# Fitting a nanobody to a charged and oily surface

The site on UPF0235 protein CMH81_03230, from Nitrospirales, poses a mixed chemical problem. Its strands carry oily valine, isoleucine and leucine side chains among positively charged arginines, with a negatively charged aspartate on an adjoining loop. A binder must cover the oily patches without stranding the charges.

Target sequence: MGRPLVATSQNSTIVTVRVLPRSSHDKICGVVDGIIRLRVSAPPVDGKANARCITLLSKELGIPVSAVQIMRGERSRVKLLRIQGMSEHEIFTKLE

Starting nanobody: QVQLQESGGGLVQAGGSLRLSCAASGYGFGARGMGWYRQAPGKEREFVAAINIFRSTNYADSVKGRFTISRDNAKNTVYLQMNSLKPEDTAVYYCAAKRGSAEEYAYWGQGTQVTVSS

Backbone model:
């Protein structure tokens, strides 16, 4: 069966994000071998870092914040996020 | 990319123990799921154990209770402690690493031979 359309909002991608040591500005630092690298102006293991990661990815990918969800690693510098409405290729292409 | 090198294999009597190590090079060890697979002569490569980035583990039924996978992210190394070895455990053991959040393992080591004599 071909999959030309997503009948619901089932097209979601899980991505690994590594939060690098804190900086004065939130920024995407690139994608290395399937791992998204970013910095936020909060400690990487802080709940404020989570909100900043979501906002940063929402902005850089051009998607609503509701399409970005942390699945695991809320208090870890390595986090698993769900991105709704984009394939892995689309995500990495935009963030490179 | 990622390169993986296994060590610690050898010949051991049934009931004995071995500890395998897998040294990883390349970016992002702490952000990768890691696993061990094995392949006996003439057989398909089979799953042995896995450890995710949060250190949750999973084992093949045939090794549960006897084998323990662990990781040391500071040393970029994954380990397989193999206790109560049986002749059926004889195989080449391969370390494997995932590419980011991918479901499949993208990187494989050269393997280390484990031979368990009766």
């Amino acid at each position: 069966m071909g999959r030309p359309l997503v009948a619901t909002s089932q097209n979601s991608t899980i991505v690994t994000v590594r939060v690098l040591p804190r900086s004065s500005h939130d920024k995407i630092c690139g994608v290395v071998d399937g791992i998204i690298r970013l910095r936020v102006s909060a400690p990487p293991v802080d709940g404020k870092a989570n909100a900043r990661c979501i906002t940063l990815l929402s902005k850089e990918l051009g998607i609503p914040v509701s399409a970005v969800q942390i699945m695991r690693g809320e208090r870890s510098r390595v986090k698993l996020l769900r991105i709704q409405g984009m394939s892995e290729h689309e995500i990495f292409t935009k963030l490179e | 990319q990622v390169q993986l090198q296994e060590s610690g294999g050898g010949l051991v009597q049934a009931g004995g123990s071995l500890r395998l190590s897998c040294a990883a090079s390349g970016y992002g060890f702490g952000a990768r799921g890691m696993g061990w697979y094995r392949q006996a002569p003439g057989k398909e490569r089979e799953f042995v154990a896995a450890i995710n980035i949060f250190r949750s583990t999973n084992y093949a039924d045939s090794v549960k209770g006897r084998f323990t996978i662990s990781r040391d992210n500071a040393k970029n190394t994954v380990y397989l402690q193999m206790n109560s070895l049986k002749p059926e455990d004889t195989a080449v053991y391969y370390c494997a690493a995932k590419r980011g959040s991918a479901e499949e393992y993208a990187y494989w080591g050269q393997g280390t031979q484990v031979t368990v004599s009766s």

All structures and binding effects here are computed, and none is measured. Numbering runs sequentially along each chain, without an antibody scheme. Each round makes replacements in the nanobody's parent sequence, the best design so far, within its binding loops CDR1, CDR2 and CDR3.

## Round 1

Q: What follows from N to D at position 58, G to F at position 100 and S to Y at position 101?

A: The set is predicted to destabilize the complex and is dropped. In the parent, N58 has no steady contact, G100 hydrogen-bonds backbone to backbone with target D33, and S101 hydrogen-bonds to target T16 while resting on I14 and V15. The variant has no reliable pose. Aromatic rings may crowd this close approach of CDR3.

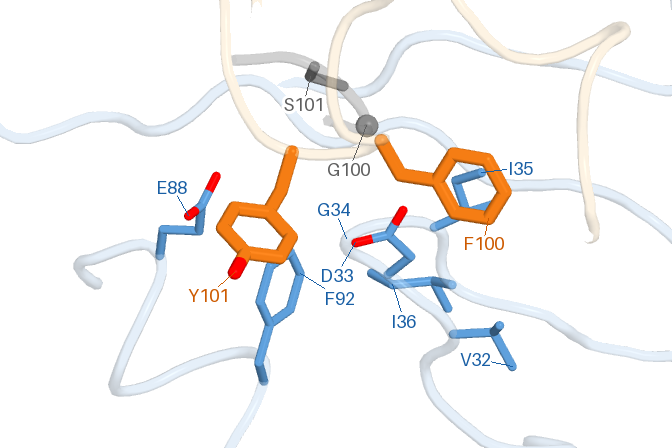
S to Y at position 101 and G to F at position 100, overlaid on the parent's pose near target D33, I35 and E88, with old side chains gray, new ones orange and target residues blue. Here and below, any dashes link polar atoms that lie close in one sampled model; some don't hold up in repeat predictions, and the text doesn't count them.

## Round 2

Q: How does G to D at position 30, in CDR1, affect the design?

A: It is predicted to stabilize the complex and joins the parent sequence. Glycine only grazes target V78, whereas aspartate forms a salt bridge with target R18. This pairing of opposite charges apparently outweighs losing R99's salt bridge to target E88 and S101's backbone hydrogen bond to target T16.

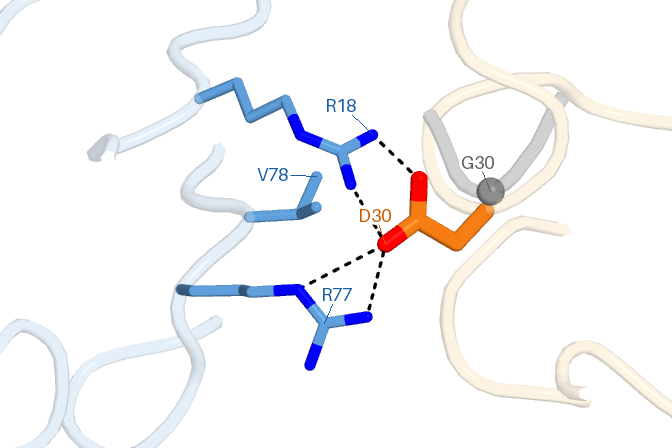
G to D at position 30, beside target R18, R77 and V78.

## Round 3

Q: What about F to H at position 54, G to D at position 100 and Y to H at position 107?

A: A large destabilization is predicted, so the parent stays. Its F54 lies against target R72, G73 and L80, while G100 and Y107 hydrogen-bond to target D33. No dependable pose emerges for the variant. Histidine offers less oily surface than phenylalanine, and D100 could repel target D33, but these effects cannot be separated.

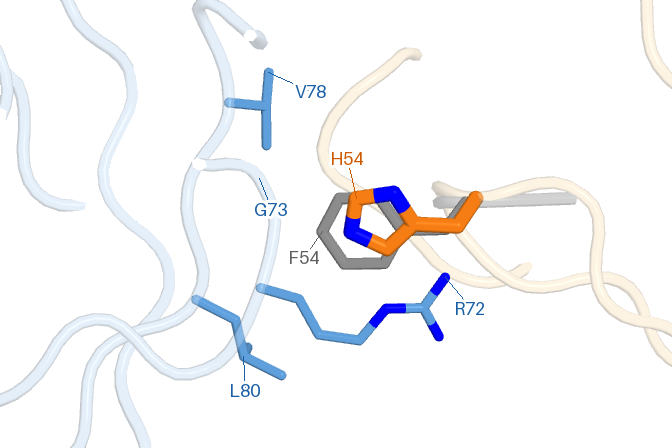
F to H at position 54, overlaid on the parent's pose near target R72, G73 and L80.

## Round 4

Q: How do G to A at position 28 and D to G at position 30 fare?

A: They are predicted to destabilize the complex and are not kept. The parent's G28 only brushes target R18 and I35. The variant's placement is uncertain, but glycine at 30 cannot form the salt bridge to target R18, a likely cost.

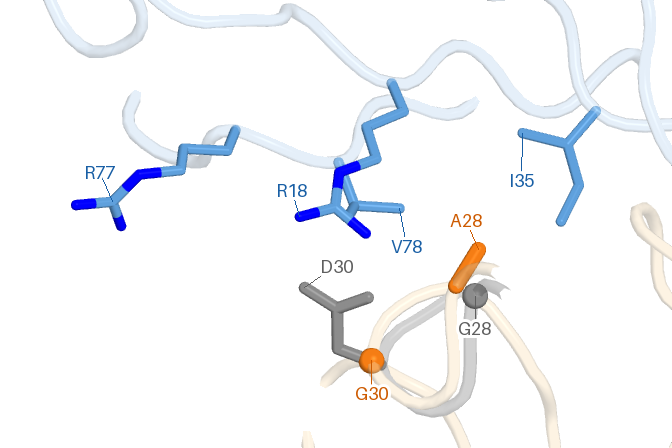
D to G at position 30 and G to A at position 28, near target R18, I35 and V78.

## Round 5

Q: What comes of D to Y at position 30, N to L at position 52 and F to L at position 54?

A: This combination is predicted to destabilize the complex greatly and is discarded. It removes the charge facing target R18, the flat ring against target R72 and L80, and an asparagine that scarcely reaches R72. With no trustworthy pose, the blame cannot be divided.

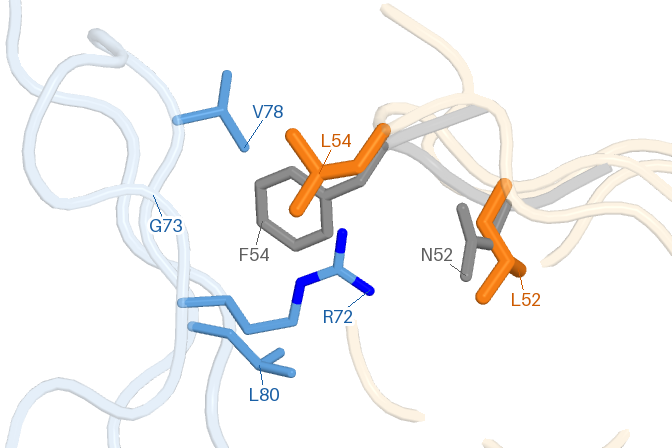
F to L at position 54 and N to L at position 52, overlaid on the parent's pose near target R72, V78 and L80.

## Round 6

Q: What happens with D to S at position 30 and Y to F at position 105?

A: Strong destabilization is predicted, and the parent stands. The variant cannot be placed with confidence. Since the parent's Y105 has no steady target contact, suspicion falls on position 30, where serine can hydrogen-bond but has no charge to offer target R18.

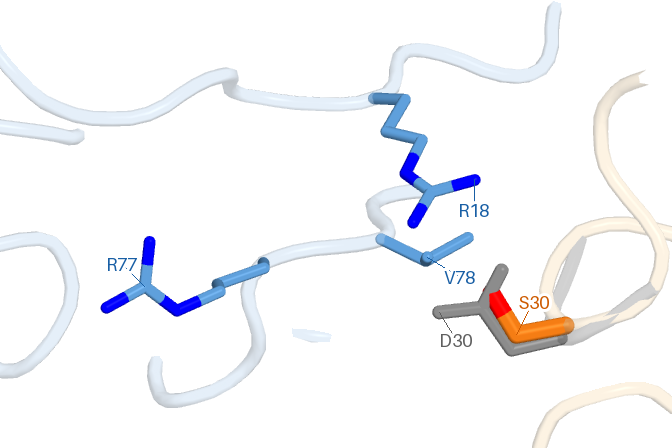
D to S at position 30, beside target R18, R77 and V78.

## Round 7

Q: And D to E at position 30 with F to G at position 54?

A: The pair is predicted to destabilize the complex and is set aside. No reliable pose results. Glutamate keeps the charge that pairs with target R18 but is longer, while glycine removes the ring covering target L80. Either could be responsible.

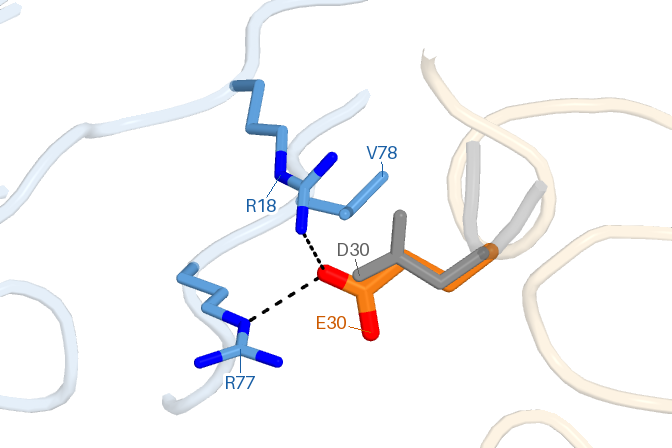
D to E at position 30, beside target R18, R77 and V78.

## Round 8

Q: What is the effect of S to Q at position 56 and S to V at position 101?

A: The complex is predicted to be destabilized, so neither is kept. Q56 hydrogen-bonds to target R72, which serine hardly reaches. V101 sits against target I14, V15 and T16 but loses serine's hydrogen bonds to T16. That loss, or valine's branched bulk, may outweigh the new bond.

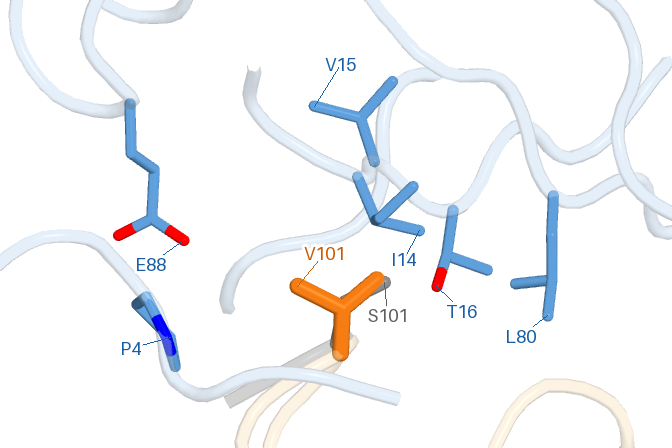
S to V at position 101, near target I14, V15 and T16.

## Round 9

Q: How do R to Y at position 32 and I to V at position 53 change things?

A: Together they are predicted to stabilize the complex, and both enter the parent sequence. Y32 trades arginine's salt bridge with target D33 for a hydrogen bond and also covers target I35, so it suits both the polar and the oily neighbor. V53 settles against target V78, which isoleucine only skims in the parent. Nearby contacts shift, and G100 loses its backbone bond to target D33. Neither replacement can be credited alone.

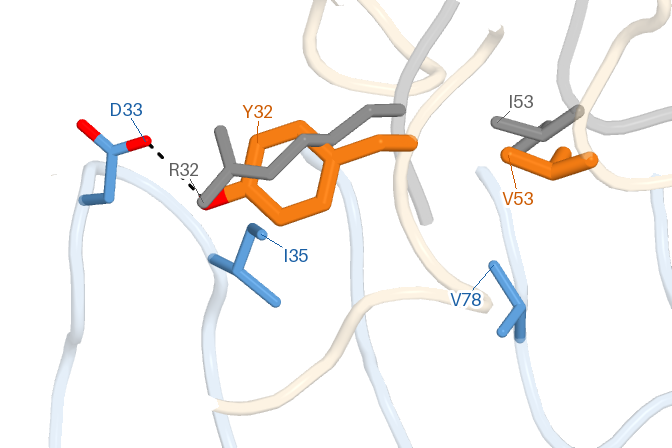
R to Y at position 32 and I to V at position 53, with target D33, I35 and V78.

## Round 10

Q: What results from F to P at position 54 and G to Y at position 100?

A: They are predicted to destabilize the complex severely and are dropped. The parent's F54 spreads over target R72, G73, S76 and L80, and G100 just grazes target T16 and L80. The variant has no dependable pose. Proline may distort CDR2 as well as removing the ring, and tyrosine may not fit at 100.

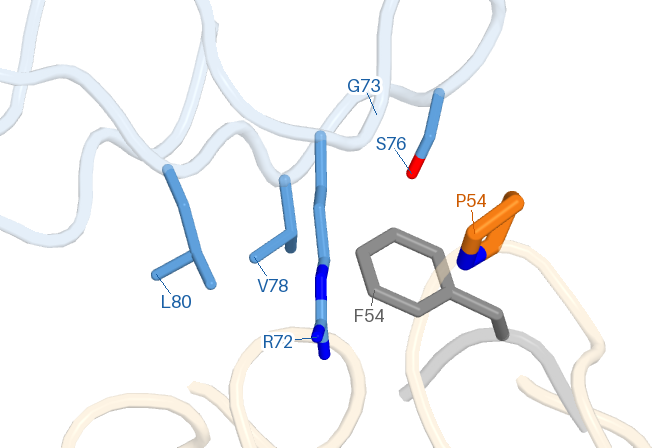
F to P at position 54, near target R72, S76 and L80.

## Round 11

Q: What does D to G at position 30 do on its own?

A: It is predicted to destabilize the complex greatly, so D30 stays. Aspartate both lies against target R18 and pairs with its charge, and without it no convincing pose remains. Like round 2, this isolates the position and points to the salt bridge as an anchor.

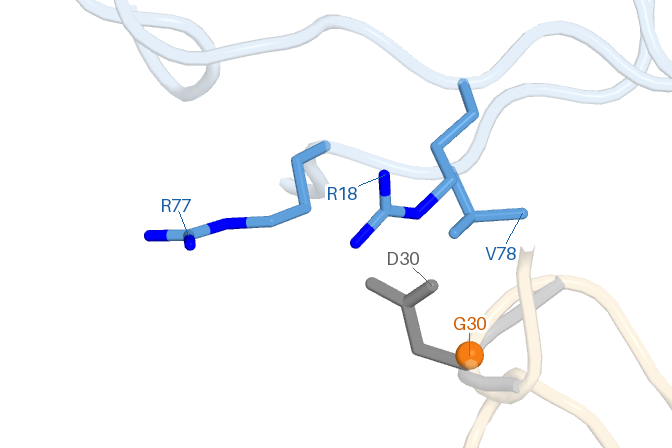
D to G at position 30, overlaid on the parent's pose beside target R18, R77 and V78.

## Round 12

Q: What about Y to S at position 32, G to L at position 100 and S to Y at position 101?

A: The prediction is a large destabilization, leaving the parent unchanged. The variant's placement is unresolved. Serine is probably too short to span target D33 and I35 as tyrosine does, and the larger CDR3 side chains may crowd the target strand around T16.

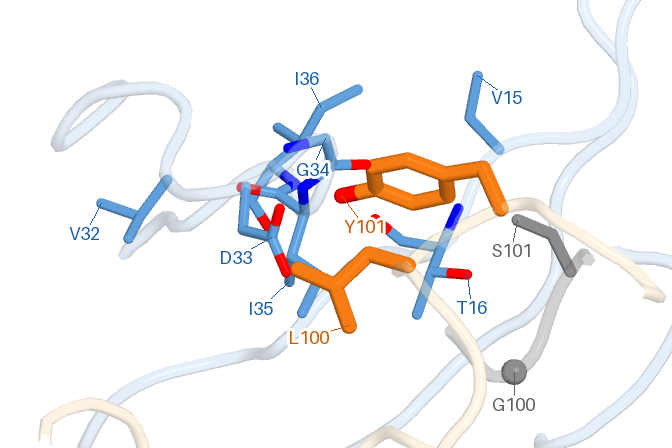
S to Y at position 101 and G to L at position 100, overlaid on the parent's pose near target V15, T16 and D33.

## Round 13

Q: How does S to A at position 101 fare?

A: It is predicted to destabilize the complex and is not adopted. Alanine still touches target I14 and V15, but both the side-chain and backbone hydrogen bonds to target T16 disappear. That probably explains the cost, though other contacts shift too, with D30 lying less closely against target R18.

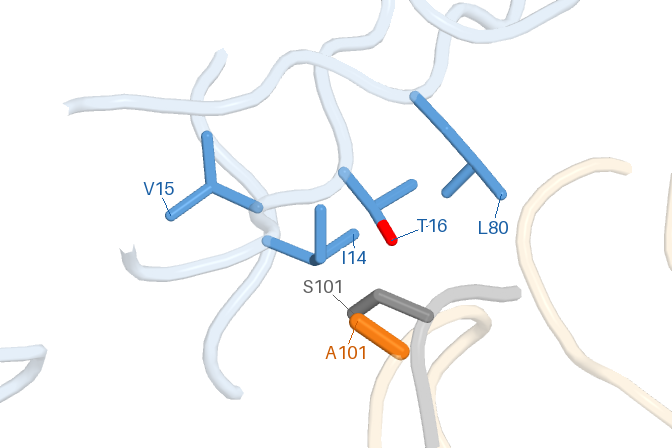
S to A at position 101, near target I14, V15 and T16.

## Round 14

Q: What follows from G to L at position 28, N to E at position 52 and S to A at position 101?

A: The trio is predicted to stabilize the complex greatly and becomes the parent sequence. Where glycine barely reaches target R18, L28 lies against R18, V32 and R37, plausibly using the arginines' hydrocarbon stems as oily surface. E52 has no steady contact, and N52 only brushed target R72. A101 this time keeps the backbone hydrogen bond to target T16, while the backbones of binder V2 and G100 gain bonds to target D33.

Because A101 alone is unfavorable, L28 is the likeliest contributor, but no variant isolates it.

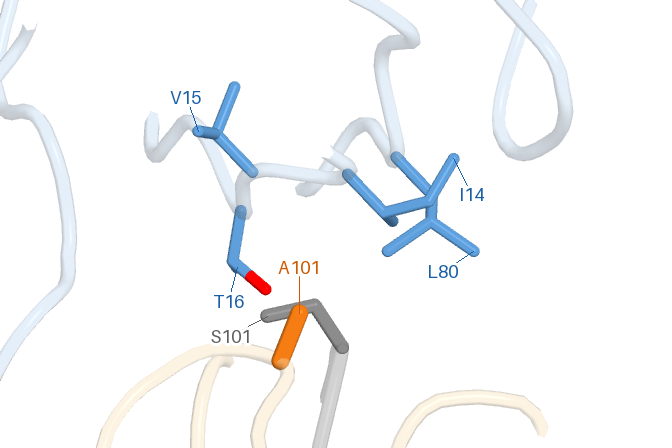
S to A at position 101 in this variant, with target I14, V15, T16 and L80.

## Round 15

Q: What happens with D to G at position 30, Y to R at position 32 and A to S at position 101?

A: These returns to the starting residues are predicted to destabilize the complex sharply, and none is kept. G30 loses the salt bridge to target R18. R32 pairs with target D33 but leaves I35, and L28 slips from target V32 and R37 onto I35. S101 adds a hydrogen bond to the backbone of target I14, apparently too little to compensate. L28's fit may depend on its CDR1 neighbors.

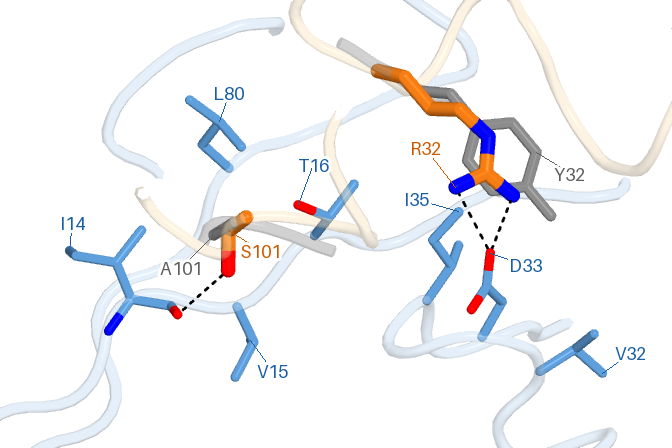
A to S at position 101 and Y to R at position 32, near target I14, T16, D33 and I35.

## Round 16

Q: How do D to Q at position 30 and Y to L at position 107 perform?

A: Heavy destabilization is predicted, so the parent stays. No reliable pose is found. Neutral glutamine cannot form a salt bridge with target R18, and leucine lacks the hydroxyl that lets Y107 bond to target D33. Both losses may matter.

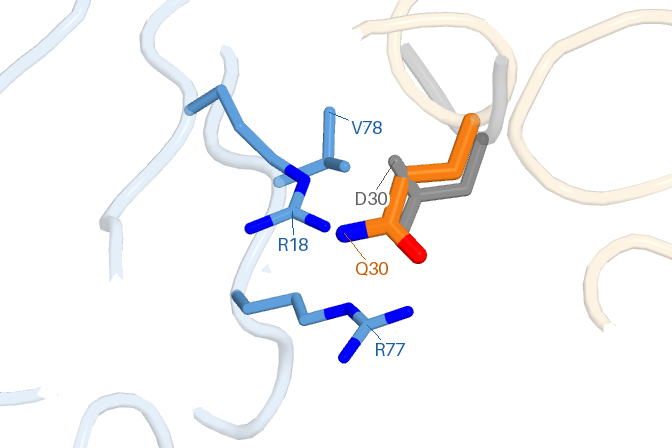
D to Q at position 30, overlaid on the parent's pose beside target R18, R77 and V78.

## Round 17

Q: What comes of D to G at position 30, V to I at position 53 and A to D at position 101?

A: The set is predicted to destabilize the complex greatly and is dropped. The variant has no settled pose. Losing the partner of target R18 could suffice, as round 11 suggests. Isoleucine also adds bulk at target V78, and D101 would put a charge beside the target's oily I14 and V15.

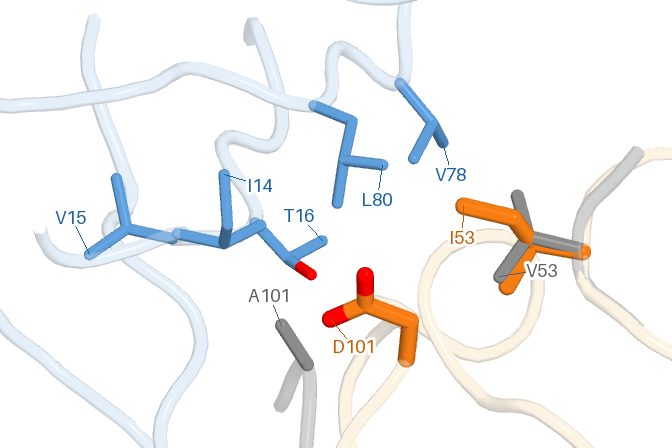
A to D at position 101 and V to I at position 53, overlaid on the parent's pose near target I14, V15 and V78.

## What this target wants

The best design overall comes from round 14. It carries L28, D30, Y32, E52, V53 and A101, has a confidently modelled interface, and is predicted to form a far more stable complex than the starting nanobody.

Final sequence: QVQLQESGGGLVQAGGSLRLSCAASGYLFDAYGMGWYRQAPGKEREFVAAIEVFRSTNYADSVKGRFTISRDNAKNTVYLQMNSLKPEDTAVYYCAAKRGAAEEYAYWGQGTQVTVSS

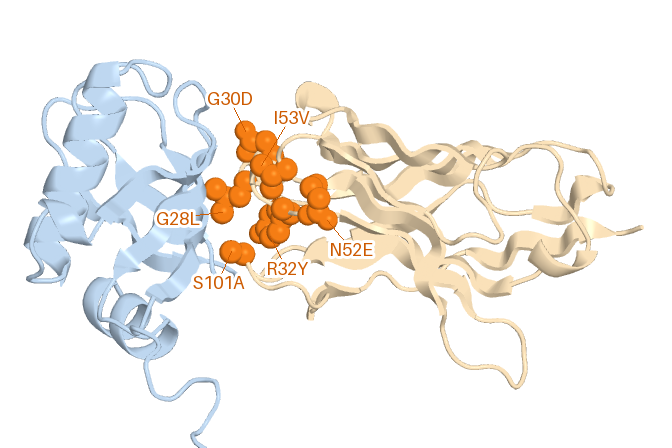
The whole final complex, with the target pale blue, the binder pale orange and side chains that differ from the start as orange spheres.

The predictions most clearly favor aspartate at binder position 30, facing target R18. Around it they favor oily contact: L28 on target V32 and the arginine stems, Y32 spanning target D33 and I35, and V53 on target V78. These come from combined replacements, so their individual worth is less certain.

The best model also retains F54 over target R72 and L80, Y27 and Y107 as hydrogen-bond partners of target R37 and D33 respectively, and R99 paired with target E88. Small residues are favored at 100 and 101, where the backbone bonds to target D33 and T16. Serine is preferred to alanine at 101 when that is the only change, though alanine serves in the final combination.

The predictions argue against removing the negative charge at 30 and, on evidence from combined replacements, against giving up the ring of F54 or placing bulky or acidic side chains at 100 and 101.